User: How does a binder grip a helical surface where arginines and glutamates lie among leucines and other nonpolar side chains? The target is a DUF1772 domain-containing protein from Daldinia, and the binder is a nanobody.

Target: MSHLSHTILPPTPSSIRALQALTILLLTTTSGATASLSVFLVPRLMESPTRLMVEQFLRAASTSRRVLSVPLVLPGLLHAYLAYLVPGKTRLYAVAAALTLSTLPWTRFAMAPLNRKLEERIVTLDAEPKTAHQLVDSWATRNLYKPVVSLAAGVIGLYAAMW

Starting nanobody: QVQLVESGGGSAQPGGSLRLSCAVSGSTDNIRALGWFRQAPGKQRELVARIGVFFGVTNYADSVKGRFTISRDNGWNTVYLQSNSLKPEDSAVYYCNVVNFNYEHHGLISYWGQGTQVTVSS

The two are predicted to dock like this:
């Protein structure tokens, strides 16, 4: 009787199922919200005159940093915790966590310099920002990394939770 | 309308320090940068330091880099200039400057304080 019980896995506790569901919902929702900046917002801003475009971009970038930073990072921490809680799925959850948490160095080294260069134009009295559209376009392109890895992490998390 | 209240000017010895403050009130939603300019007698007004409101980007005049630090009070719209290692050539009238974005003209508009005298004895 005790030997047979070691070969039968217990059902996943409801608290773990809830954590899995929450993490997947955060990843997919945040992926969509973050992608919309590159797909819908930035193209419309780039149709504007340069000064208005820079103004609206800086407002949007500042707001998105405040609103999206936690939803982009928290699911990575939750998947890292799930990697500990569910030993049969450790590799899947570790990969998902690594993908999600990679948005931190990406934001620091690939995105933040562009935000700073665009704000420099306000503080240096530069009246004619010659490269502003190029910088905003580069930002939109580099931003797509975040929704792609967040969605990929969500798919991995869903697979780990279902199978 | 934006109202500017400057304080903290005065006299200092060479090598000394002063902290300038500028409290900004009124319609502050469109503020994009805050800073300090100075004008010595017989010279043109020059930028000393400016800070952006979105990401905190700073710009300093070369003559004050490493000695002056601009900072902003979170939520109160007060800008500070910590002026260390003062030199006689830092003597000037210091003006608070606030830059707003004007959506009707798609451009930046400046507001200026009354000025505060900083005197470093030689």

Reply: It has to cover nonpolar surface while accommodating both kinds of charge. All structures and binding outcomes here are computational estimates, and none has been measured. Numbering is sequential along each chain, not an antibody scheme.

At the start, the binder's CDR2 loop spans two helical stretches of the target, around Leu58 and Glu119. CDR3 lies against target Leu52 and Glu55, and CDR1 also reaches Glu55. This design is the current lead until a candidate beats it.

User: Is F54E with F101N a favourable change?

Reply: No, it is predicted to be unfavourable. In CDR2, Glu54 keeps the phenylalanine's contacts with target Leu58, Arg59 and Ser62, and hydrogen-bonds to that serine. In CDR3, Asn101 hydrogen-bonds to target Glu55 but gives up packing against Arg51, Leu52 and Glu55. The polar bonds apparently cannot replace the rings, though either substitution could be responsible.

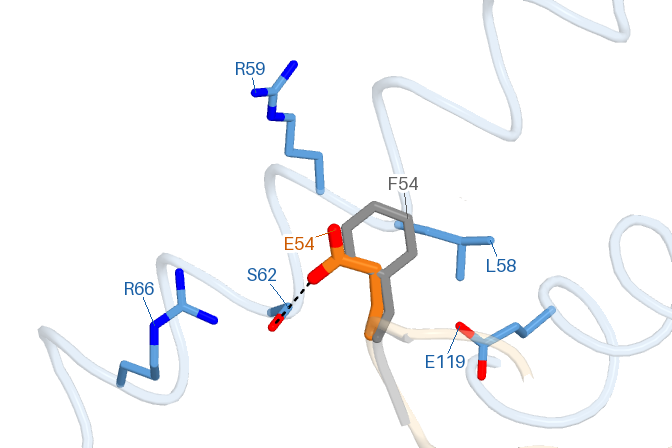
F54E, with the old side chain gray, the new one orange, and target Leu58, Arg59, Ser62 and Glu119 in blue. These views use one predicted model apiece and draw its polar contacts as dashes; the text goes by what most predictions agree on, which may be fewer bonds.

User: Were the binder to carry A33F, how would it fare?

Reply: Likely on par with the current lead. Ala33 in CDR1 only grazes target Ile122, whereas phenylalanine rests against Glu119, Ile122 and Val123. Binder Arg50, Phe55 and Val57 lose some packing, which may cancel the gain.

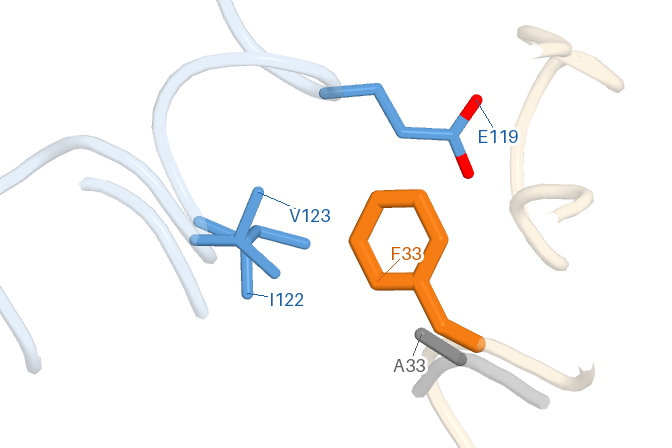
A33F beside target Glu119, Ile122 and Val123.

User: Would switching to R50H with G52A improve binding?

Reply: No, the prediction is a lateral move. In CDR2, His50 gains a hydrogen bond to the backbone of target Val123 but loses Leu125, while Ala52 settles against target Glu119. Binder Val53 loses its backbone bond to that glutamate, so gains and losses seem to balance.

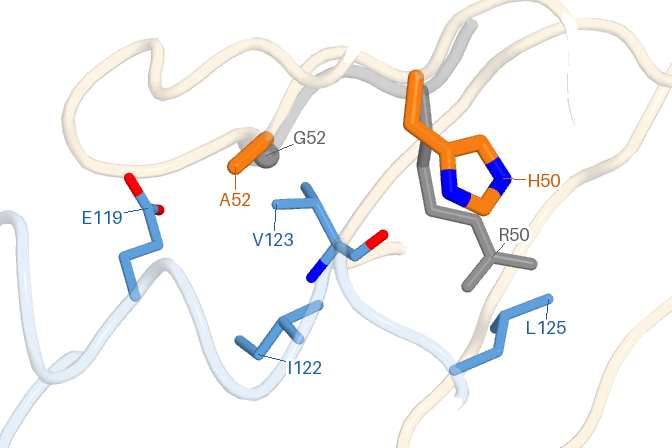
R50H and G52A near target Glu119, Val123 and Leu125.

User: Does V57Y weaken or strengthen the grip?

Reply: Neither, the modelled grip is essentially unchanged. This CDR2 residue trades packing on target Glu119, Glu120 and Val123 for Asn115, keeping Arg116 and its backbone bond to Glu119. The larger side chain appears to fit without benefit.

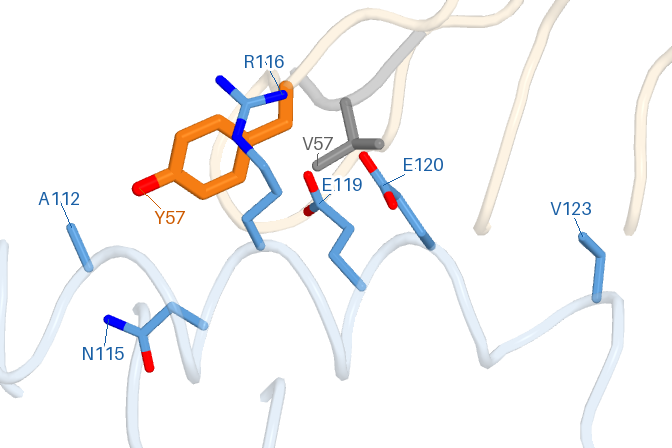
V57Y among target Asn115, Arg116, Glu119, Glu120 and Val123.

User: What happens to binding with T58S and Y103H?

Reply: Predicted binding decreases. Tyr103 in CDR3 lies against target Leu52 and Glu55 and hydrogen-bonds to Glu55, Gln56 and Arg59, whereas the shorter histidine hardly reaches the surface. Binder position 58 only brushes target Val123 either way, so the lost tyrosine is the likelier cause, although it is not tested alone.

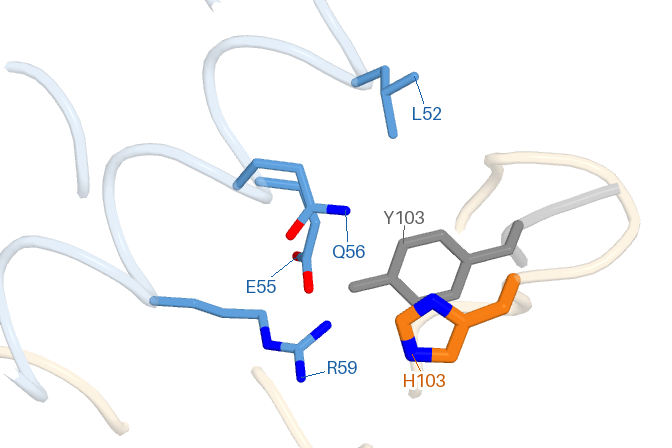
Y103H facing target Leu52, Glu55, Gln56 and Arg59.

User: Is V53F together with F55G favourable?

Reply: No, it is computed to be strongly unfavourable, and the candidate cannot be reliably placed on the target. In the current lead, CDR2's Phe55 bridges target Leu58, Ala61, Ser62 and Arg65 on one side and Asn115 and Glu119 on the other. Glycine removes that bridge, while a bulky Phe53 might disturb the loop's backbone bonds to target Glu119. Both explanations are inferences.

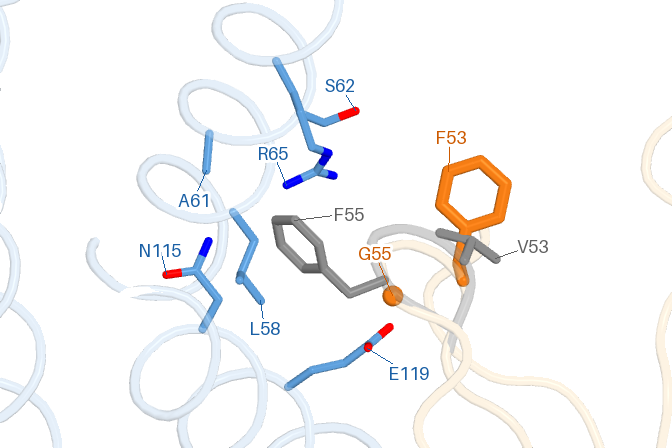
F55G and V53F with target Leu58, Ala61, Ser62, Arg65, Asn115 and Glu119.

User: How would a binder carrying E104D and H105D fare?

Reply: It is predicted to do better, and becomes the current lead. Neither CDR3 position holds a steady target contact before or after, so contacts do not explain the gain. Added negative charge might suit the site's arginines, but that is conjecture.

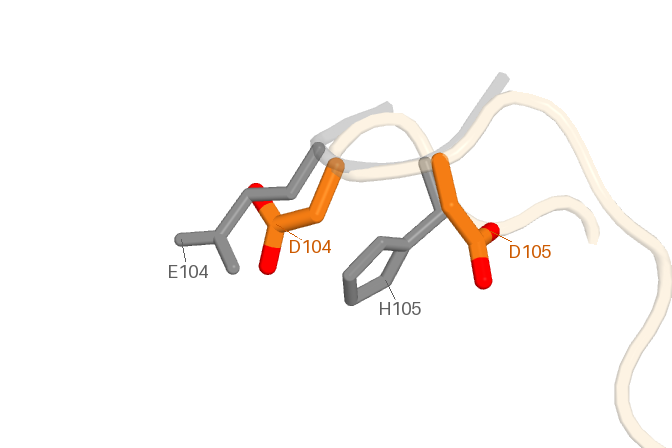
E104D and H105D, with no target residue close enough to draw.

User: Would adding F55R and Y103K be an improvement?

Reply: No, a large predicted setback. Binder Arg55 keeps packing only on target Asn115 and brings positive charge close to target Arg65 and Arg116. Binder Lys103 retains none of the tyrosine's steady contacts. Repulsion and the loss of both rings plausibly add up.

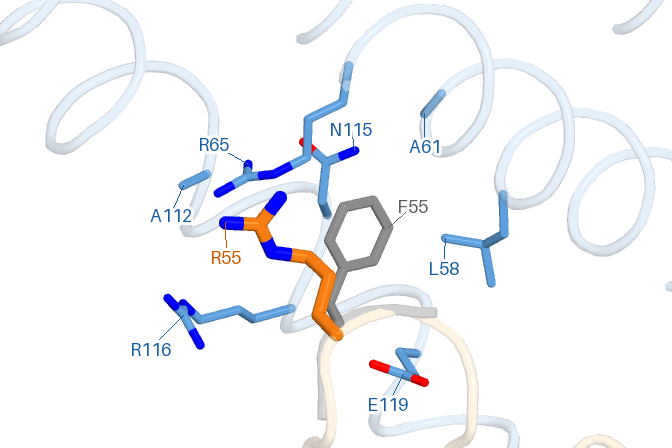
F55R near target Leu58, Arg65, Asn115 and Arg116.

User: Does R32V loosen or tighten the grip?

Reply: It tightens the predicted grip, and this candidate becomes the current lead. Arg32 in CDR1 forms a salt bridge with target Glu55 but also sits near target Arg59. Valine drops both interactions and stays against target Ile122, while binder Asp29 gains a backbone bond to Arg59. Relieving repulsion may be worth more here than the salt bridge.

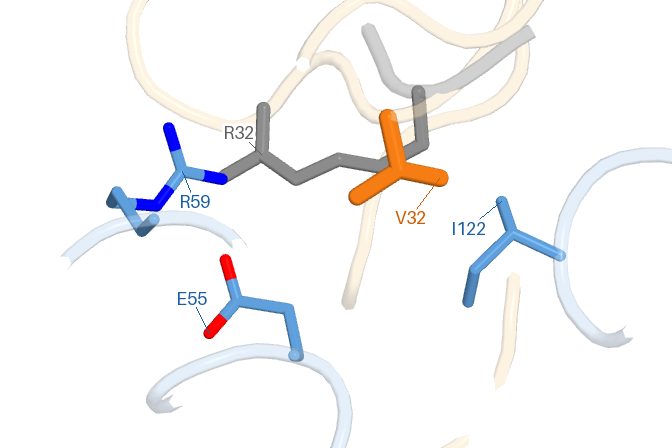
R32V beside target Glu55, Arg59 and Ile122.

User: If V32R and V57A go in, what happens?

Reply: Computed binding decreases. Binder Arg32 restores both the salt bridge and the like-charge encounter, and binder Asp29 loses its bond to target Arg59. The smaller Ala57 no longer reaches target Glu120. The previous candidate suggests that the arginine carries a cost; the alanine's share is unknown.

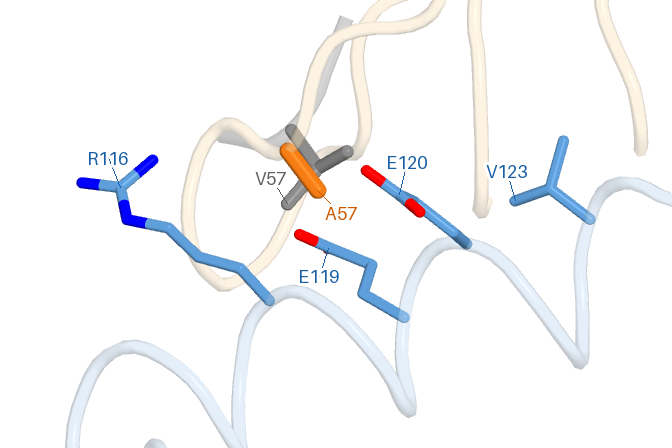
V57A with target Arg116, Glu119, Glu120 and Val123.

User: Is S110A a favourable substitution?

Reply: It is predicted to be neutral. Neither serine nor alanine at this CDR3 position makes lasting contact with the target, so the hydroxyl seems dispensable.

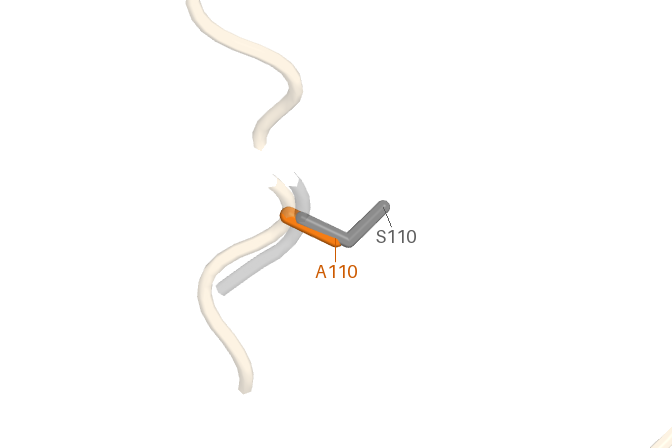
S110A, with no target residue near enough to show.

User: Were the binder to carry F55H, how would it compare?

Reply: Likely worse than the current lead. Binder His55 hydrogen-bonds to target Arg65 and touches Asn115 and Arg116, but leaves Leu58, Ala61 and Ser62. This isolated substitution suggests that a smaller, more polar ring covers that patch too poorly for a hydrogen bond to compensate.

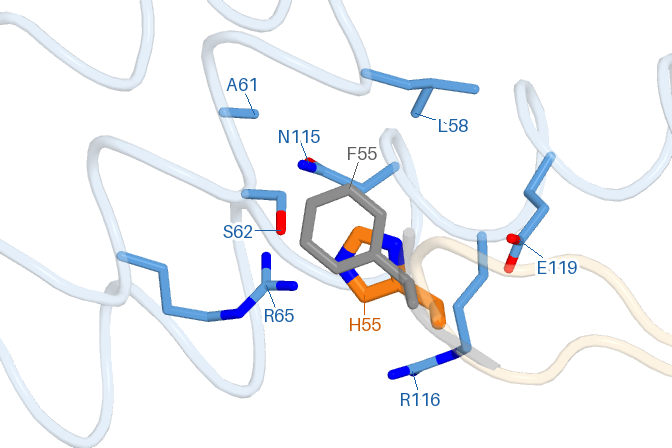
F55H among target Leu58, Ala61, Ser62, Arg65, Asn115 and Arg116.

User: Would swapping the current lead for the F54Y candidate help?

Reply: No, it is modelled as a lateral change. Binder Tyr54 keeps the ring against target Leu58, Arg59 and Ser62 and adds a hydrogen bond to Glu55. That bond may only repay the cost of taking polar groups out of water.

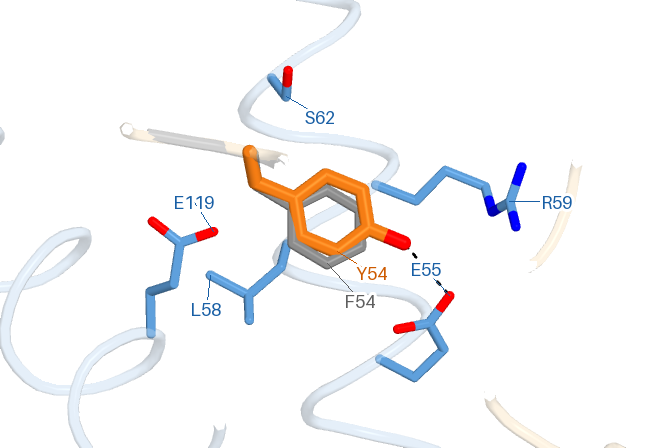
F54Y beside target Glu55, Leu58, Arg59 and Ser62.

User: Do F55Q and V57F weaken or strengthen the hold?

Reply: They greatly weaken the predicted hold. Binder Gln55 packs against target Asn115 and Glu119 but abandons the stretch from Leu58 to Arg65. Binder Phe57 exchanges target Arg116 for Val123. Since position 57 tolerates tyrosine, the lost ring at 55 is the stronger suspect, though the pair leaves this open.

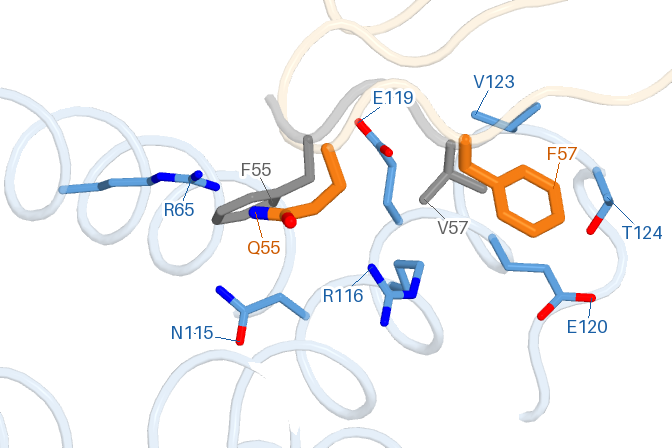
F55Q and V57F near target Arg65, Asn115, Arg116, Glu119 and Val123.

User: What happens on introducing F55Y and T58I?

Reply: Binding is expected to stay put. Binder Tyr55 loses target Ala61 but still spans Leu58, Ser62, Arg65 and Asn115, hydrogen-bonding to Asn115 and the Ser62 backbone. Binder Ile58 has no steady contact. A six-membered aromatic ring seems to preserve the bridge.

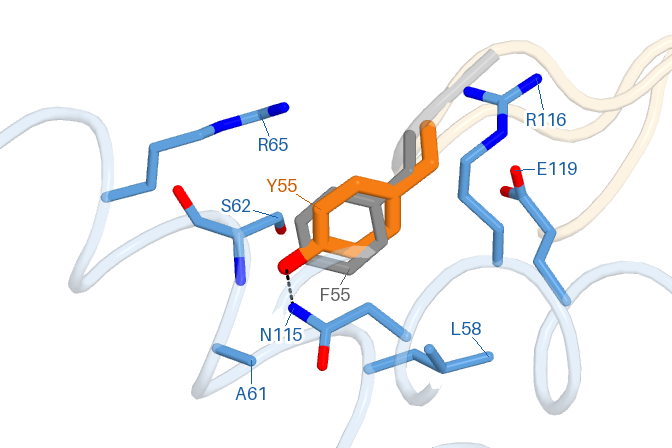
F55Y among target Leu58, Ala61, Ser62, Arg65 and Asn115.

User: Is V32A with F54L favourable?

Reply: No, it is predicted to be very unfavourable. Binder Ala32 scarcely reaches target Ile122. Binder Leu54 stops packing against target Glu119 but keeps Leu58, Arg59 and Ser62. Both smaller side chains may fit less snugly, yet these modest contact changes do not fully explain so large a drop.

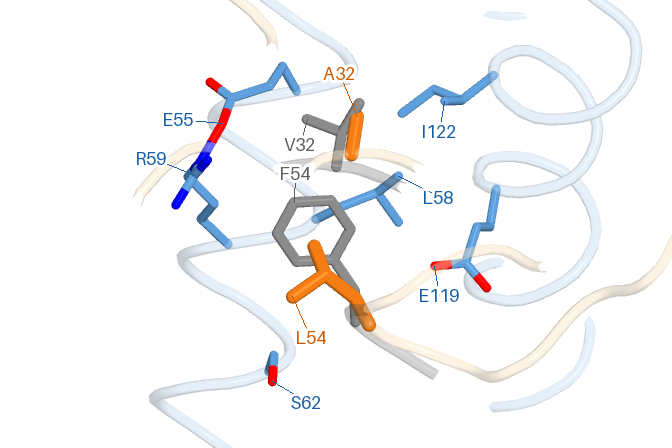
F54L and V32A with target Leu58, Arg59, Ser62, Glu119 and Ile122.

User: How would the binder fare with D29T?

Reply: Likely level with the current lead. This CDR1 position bonds to target Arg59 through its backbone, and threonine keeps that bond, which may be why the side chain makes little difference.

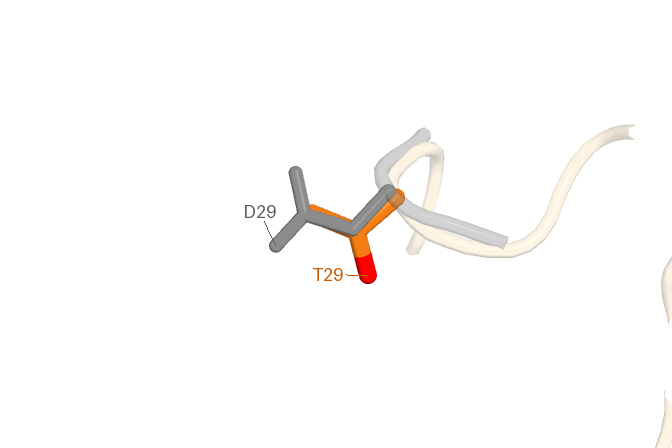
D29T, with no target residue close enough to draw.

User: Would moving to L34M with V99L improve binding?

Reply: Yes, it is a predicted improvement, and both substitutions are kept. Position 34 in CDR1 has no steady target contact either way, and Leu99 in CDR3 only skims target Leu125. Contacts explain little here; the pair might adjust the packing that supports the loops.

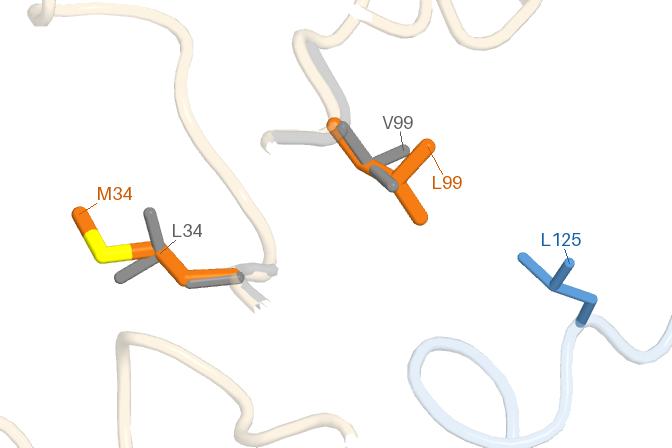
V99L and L34M with target Leu125.

User: Which design is best overall?

Reply: The one carrying R32V, L34M, V99L, E104D and H105D. It is predicted to bind far better than the start, with a confidently modelled interface.

Final sequence: QVQLVESGGGSAQPGGSLRLSCAVSGSTDNIVAMGWFRQAPGKQRELVARIGVFFGVTNYADSVKGRFTISRDNGWNTVYLQSNSLKPEDSAVYYCNVLNFNYDDHGLISYWGQGTQVTVSS

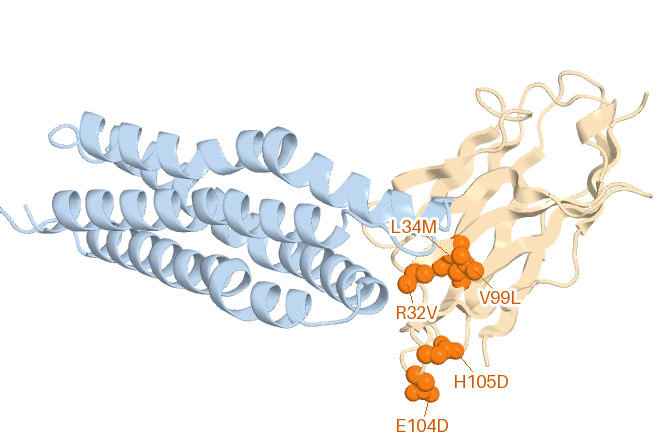
The final complex, with the target pale blue, the binder pale orange and side chains that differ from the start as orange spheres.

User: What does this target want from a binder?

Reply: The predictions favour a CDR2 whose backbone, from Val53 to Val57, hydrogen-bonds to target Glu119, with aromatic rings at binder positions 54 and 55 covering the surface around target Leu58 and Ser62. Phenylalanine or tyrosine serves at either, and position 57 accepts valine or tyrosine. Binder Arg50 and Asn59 hold the edge around target Val123.

In CDR3, they favour keeping Phe101 and Tyr103 against target Leu52 and Glu55, although that evidence comes from paired substitutions. At binder position 32, they prefer valine against target Ile122 to arginine near target Arg59. They also reward the binder pairs Asp104 with Asp105 and Met34 with Leu99, despite little direct contact.

They disfavour candidates that put glycine, histidine, glutamine or arginine at position 55, or that shrink positions 32 and 54 together. At this site, a new hydrogen bond is not predicted to make up for lost aromatic packing.